Recognition of a DUF3168 domain-containing protein by an antibody Fv

A lysine on a helix was the most distinctive residue of this site on the target, a DUF3168 domain-containing protein. Several heavy-chain residues of the starting antibody Fv converged on it. All structures and binding changes described here were computed rather than measured, and reflect how favorable each variant's predicted interface appeared.

Target sequence: MKKTPLDILTILYKLLFASSLKTAITGSVYKQKRPTGSVLEDVVVNSLPVSGDQLQRGAGNVNIYVPDLLETVAGTELRIVDTARLKVLAELAVPLLTEFNCQQYRFWLGPTDVFEEPDTGQTYLNFRIEFQFFP

Starting binder: VH: QVQLVQSGAEVKKPGSSVKVSCKASGGTFDEYLYHWVRQAPGQGLEWIGRILALFNLINYNQKFKGRATITADKSTSTAYMELSSLRSEDTAVYYCAREDDDGNSPFAYWGQGTLVTVSS VL: QIQLTQSPSSLSASVGDRVTITCSASSSTKYFYWYQQKPGKAPKAWIYYATNLQSGVPSRFSGSGSGTDYTLTISSLQPEDFATYYCQQLHGLILTFGGGTKVEIK

Computed backbone of the complex, before any changes:
Amino acid sequence: MKKTPLDILTILYKLLFASSLKTAITGSVYKQKRPTGSVLEDVVVNSLPVSGDQLQRGAGNVNIYVPDLLETVAGTELRIVDTARLKVLAELAVPLLTEFNCQQYRFWLGPTDVFEEPDTGQTYLNFRIEFQFFP
Amino acid sequence: QVQLVQSGAEVKKPGSSVKVSCKASGGTFDEYLYHWVRQAPGQGLEWIGRILALFNLINYNQKFKGRATITADKSTSTAYMELSSLRSEDTAVYYCAREDDDGNSPFAYWGQGTLVTVSS
Amino acid sequence: QIQLTQSPSSLSASVGDRVTITCSASSSTKYFYWYQQKPGKAPKAWIYYATNLQSGVPSRFSGSGSGTDYTLTISSLQPEDFATYYCQQLHGLILTFGGGTKVEIK
């Protein structure tokens, strides 16, 4: 049966929603989008296109949001990445996302990166998860 | 289409154990969360725990930790719940339940229930 | 772990009545659900994420609330609605149920 981006979304959501990462964050695990304006630690799962080949390939993203730290320097407020908190959450996420194999598919950890979310004063850690589906 | 069929009623003595089975059909068994919930006569619902077999993720209500053991057999598409050191207050109907396909509802499908009676 | 307190524990009502059931959480939760159970039957999923009706649930049912206070409303009670209703929440990896509200015919 042909797979779609919704299959990747569901797989990653179910894994993370059922994991200790969900317990550790102040917010929750969301498919596609978190509540607008959230300032909580949230995990957001999305999906990228899935190929139409016999051996379908696709990818998803797992984004972990953490509020920036506030520091005042010479009367100016600065927002600084909370690297310690991001590392703690990454240590919970990485073992879940590094590699998985079953009869229907496999996934593995691809590139990781760190991005700013200035609208909420946060930083998010992005995990690209690569998928291969078996016929 | 999703069906959960549970093992039959059991009568047990205090101090013994019971193992209830829940055979699932209508989906890929190990990809879904299966929960165990009990209901004592005339009482409300009480969550025991859950399993996601694909990723070997198992969690228990703290009340039952140490007495309940939840397992799954992928080859038979069957979830199990074993409760040890039975007491009279463990007399209840034990339900298995499965989440919906998208994981939005934790108890979308229910088994028919298994009555466990603990009496001396 | 979050405790849920349902009110009332039971009520008597007539066909056509508006019925409101409340559920209060001991602390804020985001994943909230309602179930209907008839005697001798397994519960049925009724409302998910506080406000969304499960497939096949009549539109006279509605759910509302957020944080700690949630309600289930039946706008015009029908004979098939006499049942016990349970609230349920998910926080972290732990699920808890309310004590239930029995809706009886008057």

HC and LC mark the binder's heavy and light chains, each numbered sequentially rather than by an antibody scheme. At the start, that lysine, target Lys14, formed a salt bridge with HC Glu99 and met HC Tyr32 and the backbone of HC Asp101. HC Phe55 lay against target Leu15, Phe100 and Phe107, while LC Tyr31 and Leu90 rested on target Phe17.

Variant 1. With HC G103D and LC K30Y, predicted binding suffered greatly relative to the start. HC Gly103 had grazed target Tyr13 and Lys14, and LC Lys30 had made only glancing contacts. The variant could not be placed reliably on the target. The HC loop may have needed glycine's small size or flexibility, though that edit was not tested alone.

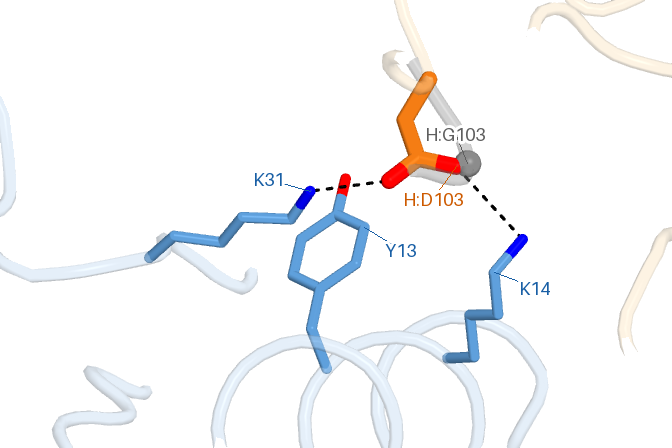
HC G103D near target Tyr13, Lys14 and Lys31, with the old side chain in gray, the new one in orange and target residues in blue. Throughout, dashed lines are the polar contacts of just the one model drawn; some don't hold up in repeat predictions, and the text doesn't count them.

Variant 2. In silico, the affinity of the HC L57I and LC K30Y variant declined relative to the start. LC Tyr30 settled against target Tyr30 and Pro35, and HC Ile57 kept leucine's contact with target Ala18. However, HC Tyr32 lost its packing against target Lys14, and HC Arg50 released target Ala18. The added aromatic contact was evidently not enough, and the start remained the best design so far.

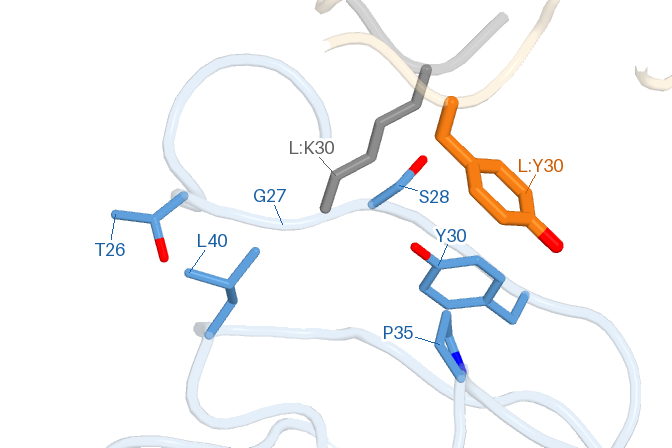
LC K30Y among target Thr26, Gly27, Ser28, Tyr30, Pro35 and Leu40.

Variant 3. Given LC K30Y and LC L90H, the binder was predicted to bind the target better. LC Tyr30 again met target Tyr30 and Pro35, rings well suited to an aromatic partner, and LC His90 took over leucine's contact with target Phe17. The losses of variant 2 recurred, but now HC Arg50 hydrogen-bonded to the backbone of target Phe17, HC Leu52 reached target Lys14, and HC Leu57 reached target Leu15. This suggested a favorable resettling of the interface. Both edits were carried forward.

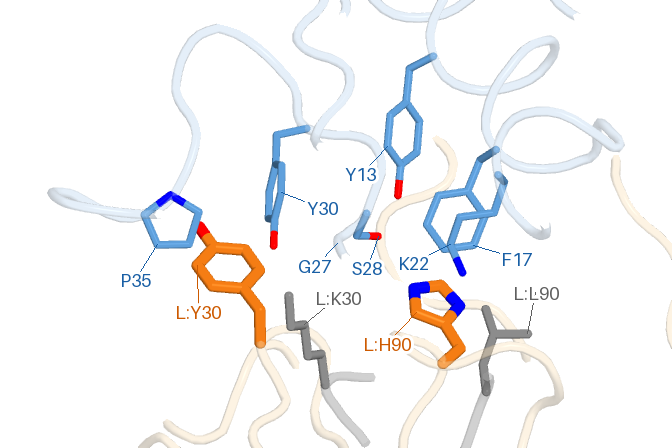
LC K30Y and L90H with target Phe17, Tyr30, Pro35 and their neighbors.

Variant 4. Our model suggested that HC L54I with LC H91K left recognition about level with the best design so far. HC Ile54 preserved the contact with target Phe100. LC His91 had touched target Ser28 and made a backbone hydrogen bond to target Lys22, whereas the lysine leaned on target Gly27. The exchange brought no clear gain, and the pair was not kept.

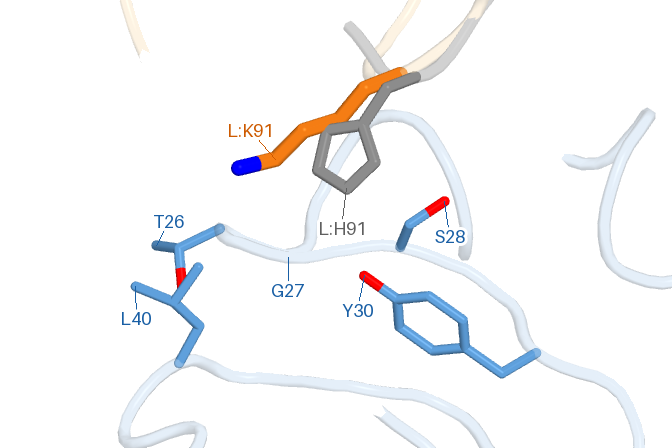
LC H91K beside target Thr26, Gly27, Ser28, Tyr30 and Leu40.

Variant 5. In the case of HC D102K and LC Y31L, predicted binding suffered severely. The backbone of HC Asp102 had bonded to target Lys31, while LC Tyr31 had lain against target Phe17 and Tyr30 and bonded to the backbone of target Val29. No dependable complex emerged. Leucine lacks both ring and hydroxyl, and a new lysine might repel target Lys31, so either edit could have been responsible.

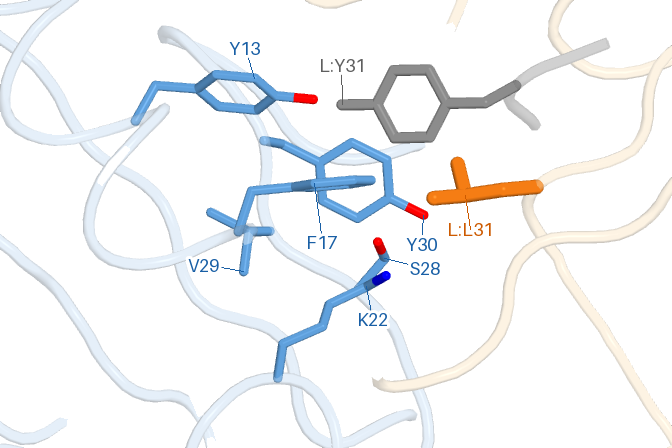
LC Y31L with target Tyr13, Phe17, Val29, Tyr30 and nearby residues.

Variant 6. In silico, the affinity of the HC F55L and LC L93I variant fell far below that of the best design so far. HC Phe55 had spanned target Leu15, Phe100 and Phe107, and LC Leu93 had touched target Thr23. The new binding mode was uncertain, but leucine plausibly covered that largely aromatic patch less well than phenylalanine.

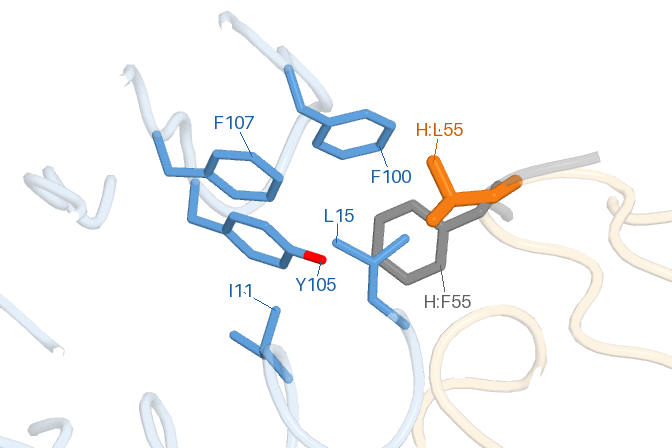
HC F55L against target Ile11, Leu15, Phe100, Tyr105 and Phe107.

Variant 7. Given HC L54F and HC G103Y, the binder was expected to bind far worse. HC Leu54 had rested on target Phe100, with HC Gly103 just within reach of target Tyr13 and Lys14. Both edits added bulk and may have crowded the interface, although there was no trustworthy structure to confirm this.

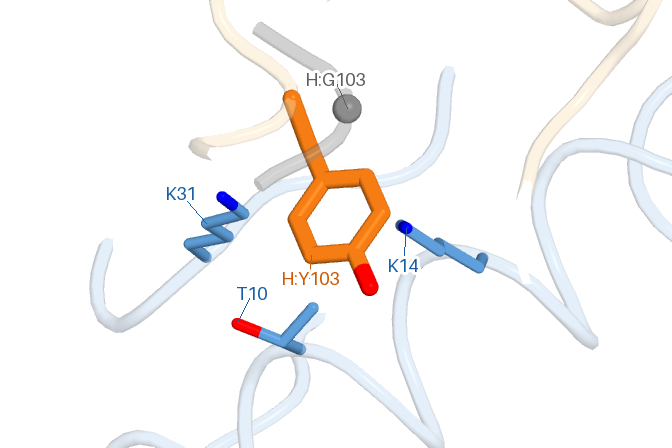
HC G103Y laid onto the earlier design's pose, near target Thr10, Lys14 and Lys31.

Variant 8. Our model suggested that HC N104W with LC G92Y greatly hindered recognition. HC Asn104 had hydrogen-bonded to target Lys31, and the backbone of LC Gly92 to target Lys22. The variant found no convincing position on the target. Large rings may have been hard to accommodate at these compact polar contacts.

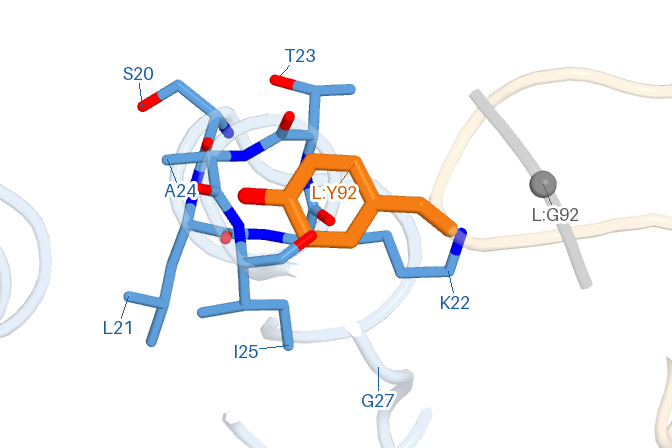
LC G92Y laid onto the earlier design's pose, beside target Lys22, Thr23 and their neighbors.

Variant 9. With LC Y30L and LC Y31F, computed binding suffered heavily. The first edit removed the ring that had met target Tyr30 and Pro35, and the second removed the hydroxyl available to the backbone of target Val29. Either loss could have mattered, and the new contacts were too uncertain to interpret.

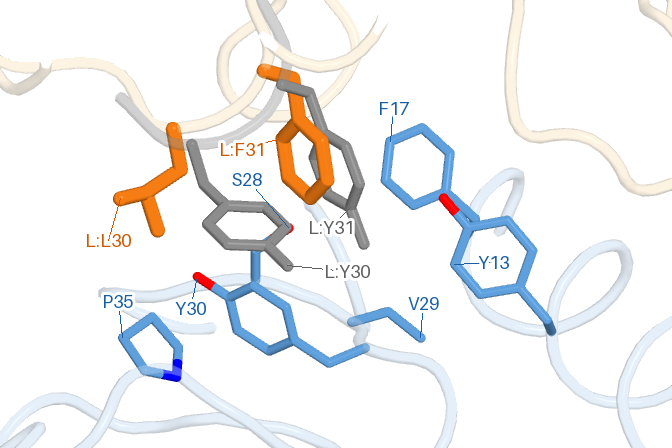
LC Y30L and Y31F with target Tyr13, Phe17, Ser28, Val29, Tyr30 and Pro35.

Variant 10. In silico, the affinity of the HC F55L and LC H91Q variant declined steeply. LC His91 had engaged target Lys22 and Ser28, and HC Phe55 the hydrophobic patch, but neither replacement could be reliably located. Because HC F55L had fared just as poorly with another partner, and LC position 91 had tolerated lysine, loss of the phenylalanine was the likelier cause.

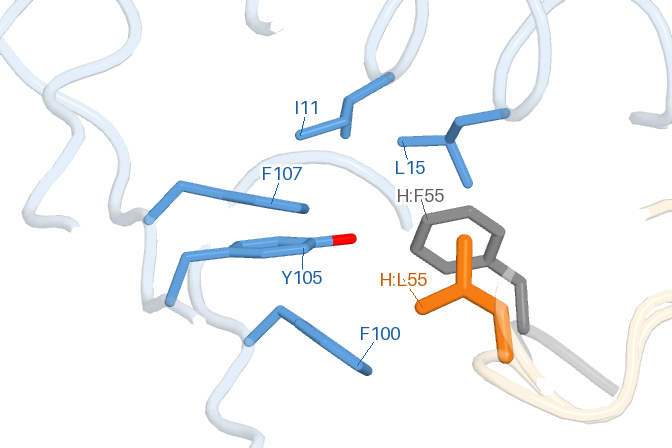
HC F55L facing target Leu15, Phe100 and Phe107, with Ile11 and Tyr105 also drawn.

Variant 11. Given HC L54I and HC N104P, the binder was predicted to bind much more weakly. HC Ile54 still touched target Phe100, but the proline gave up asparagine's bond to target Lys31 and made no lasting contact. HC Glu99 lost its packing against target Lys14, and HC Asp101 and Asp102 lost their backbone bonds to target Lys14 and Lys31, respectively. As HC L54I had been tolerated in variant 4, the rigid proline probably distorted this loop, CDR-H3.

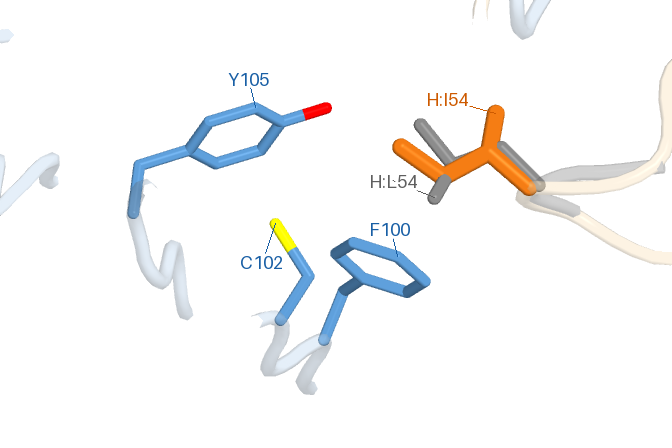
HC L54I beside target Phe100, Cys102 and Tyr105.

Variant 12. Our model suggested that HC Y34I with LC H90L strongly hindered recognition. HC Tyr34 had made no consistent target contact, and LC His90 had touched target Phe17. The variant gave no credible complex, which these contacts did not explain. Since the start had accommodated LC Leu90, HC Tyr34 may have been supporting the binding loops from within.

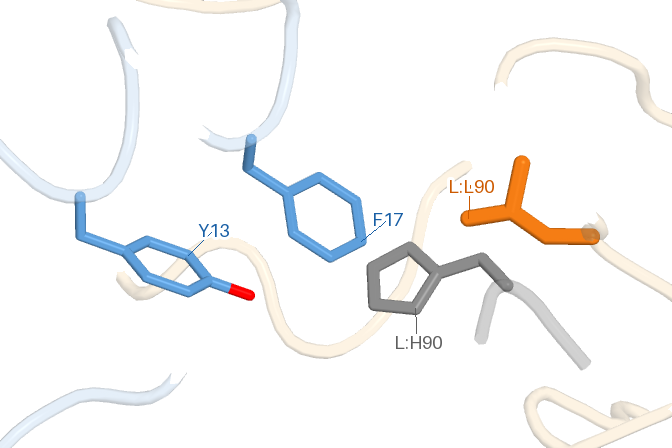
LC H90L next to target Tyr13 and Phe17.

Variant 13. As for HC E31Y and LC Y31M, predicted binding suffered sharply. HC Glu31 had bonded to target Lys14 through its backbone, which another residue could in principle do. Methionine, however, could not supply the ring and hydroxyl that LC Tyr31 had presented to target Phe17, Val29 and Tyr30. The new geometry was unresolved, but the result echoed variants 5 and 9 in implicating that tyrosine.

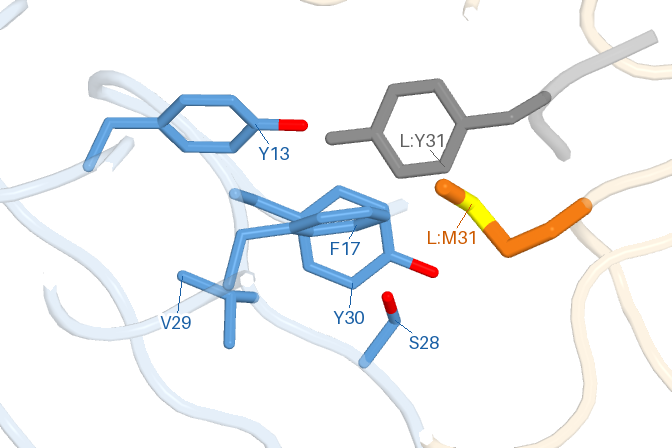
LC Y31M among target Tyr13, Phe17, Ser28, Val29 and Tyr30.

Variant 14. In silico, the affinity of the HC R50L and HC E99I variant dropped far below that of the best design so far. HC Arg50 had bonded to the backbone of target Phe17, and HC Glu99 had paired with the charge of target Lys14. Hydrocarbon side chains can do neither, which may explain why no well-defined complex appeared.

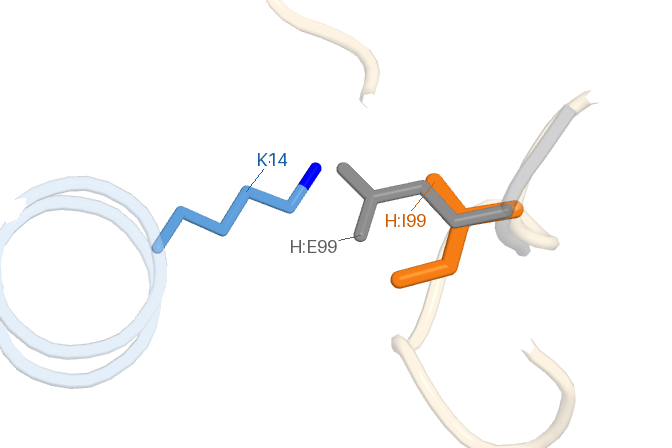
HC E99I laid onto the earlier design's pose, opposite target Lys14.

Variant 15. Given HC Y32H and HC L54I, the binder was expected to bind better than the best design so far, still variant 3. Where HC Tyr32 had only brushed target Lys14, histidine formed a hydrogen bond. HC Ile54 kept target Phe100 and added target Tyr105. The level result of variant 4 pointed toward the histidine, but neither edit was isolated. Both were carried forward.

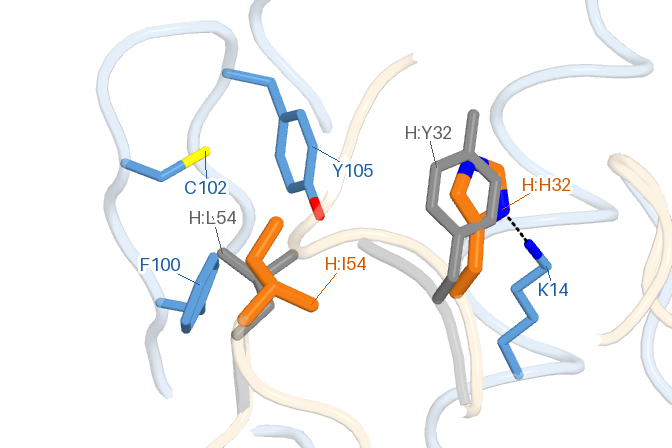
HC Y32H and L54I with target Lys14, Phe100, Cys102 and Tyr105.

Variant 16. Our model suggested that HC N104D with LC H90N enhanced recognition beyond variant 15. Aspartate, nearly the shape of asparagine but negatively charged, turned the hydrogen bond to target Lys31 into a salt bridge. LC Asn90 touched target Phe17 as histidine had. The charge pairing offered a plausible explanation, though the gain belonged to the edits jointly, and both were kept.

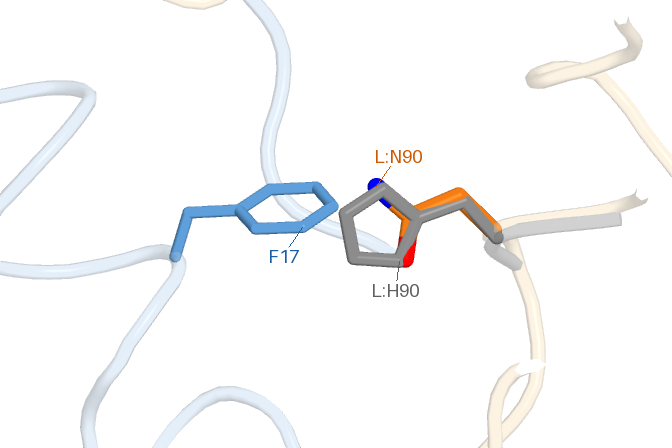
LC H90N against target Phe17.

Variant 16 was the best design overall and was predicted to bind far better than the start, with a confidently modelled interface. It carried HC Y32H, L54I and N104D, together with LC K30Y and L90N.

Final binder: VH: QVQLVQSGAEVKKPGSSVKVSCKASGGTFDEHLYHWVRQAPGQGLEWIGRILAIFNLINYNQKFKGRATITADKSTSTAYMELSSLRSEDTAVYYCAREDDDGDSPFAYWGQGTLVTVSS VL: QIQLTQSPSSLSASVGDRVTITCSASSSTYYFYWYQQKPGKAPKAWIYYATNLQSGVPSRFSGSGSGTDYTLTISSLQPEDFATYYCQQNHGLILTFGGGTKVEIK

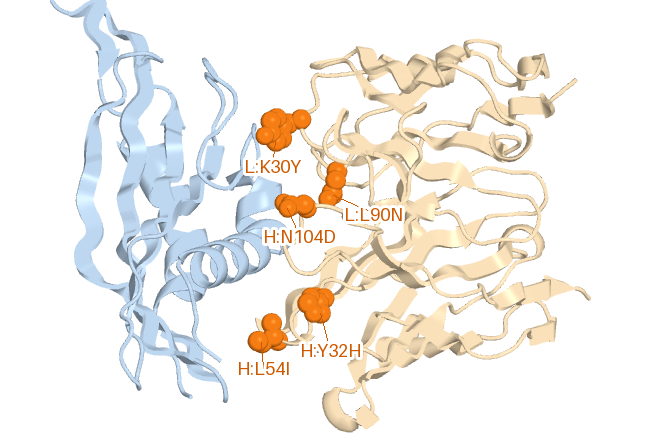
The whole final complex, with the target in pale blue, the binder in pale orange and side chains that differ from the start as orange spheres.

The predictions favored polar partners for the target's lysines. Target Lys14 was met by an acid at HC 99, a histidine at HC 32 and the backbones of HC 31 and 101. Target Lys31 took a short acid at HC 104 and the backbone of HC 102, while target Lys22 took the backbones of LC 91 and 92. Arginine at HC 50 served the target's own backbone at Phe17.

They also favored aromatic rings against the target's aromatic surfaces: phenylalanine at HC 55, flanked by aliphatic residues at HC 52, 54 and 57, and tyrosines at LC 30 and 31. A modest polar side chain sufficed at LC 90. Although edits always came in pairs, the predictions argued against replacing HC Phe55 or LC Tyr31, enlarging the glycines at HC 103 and LC 92, putting proline, tryptophan or positive charge near target Lys31, and making the charged anchors hydrophobic.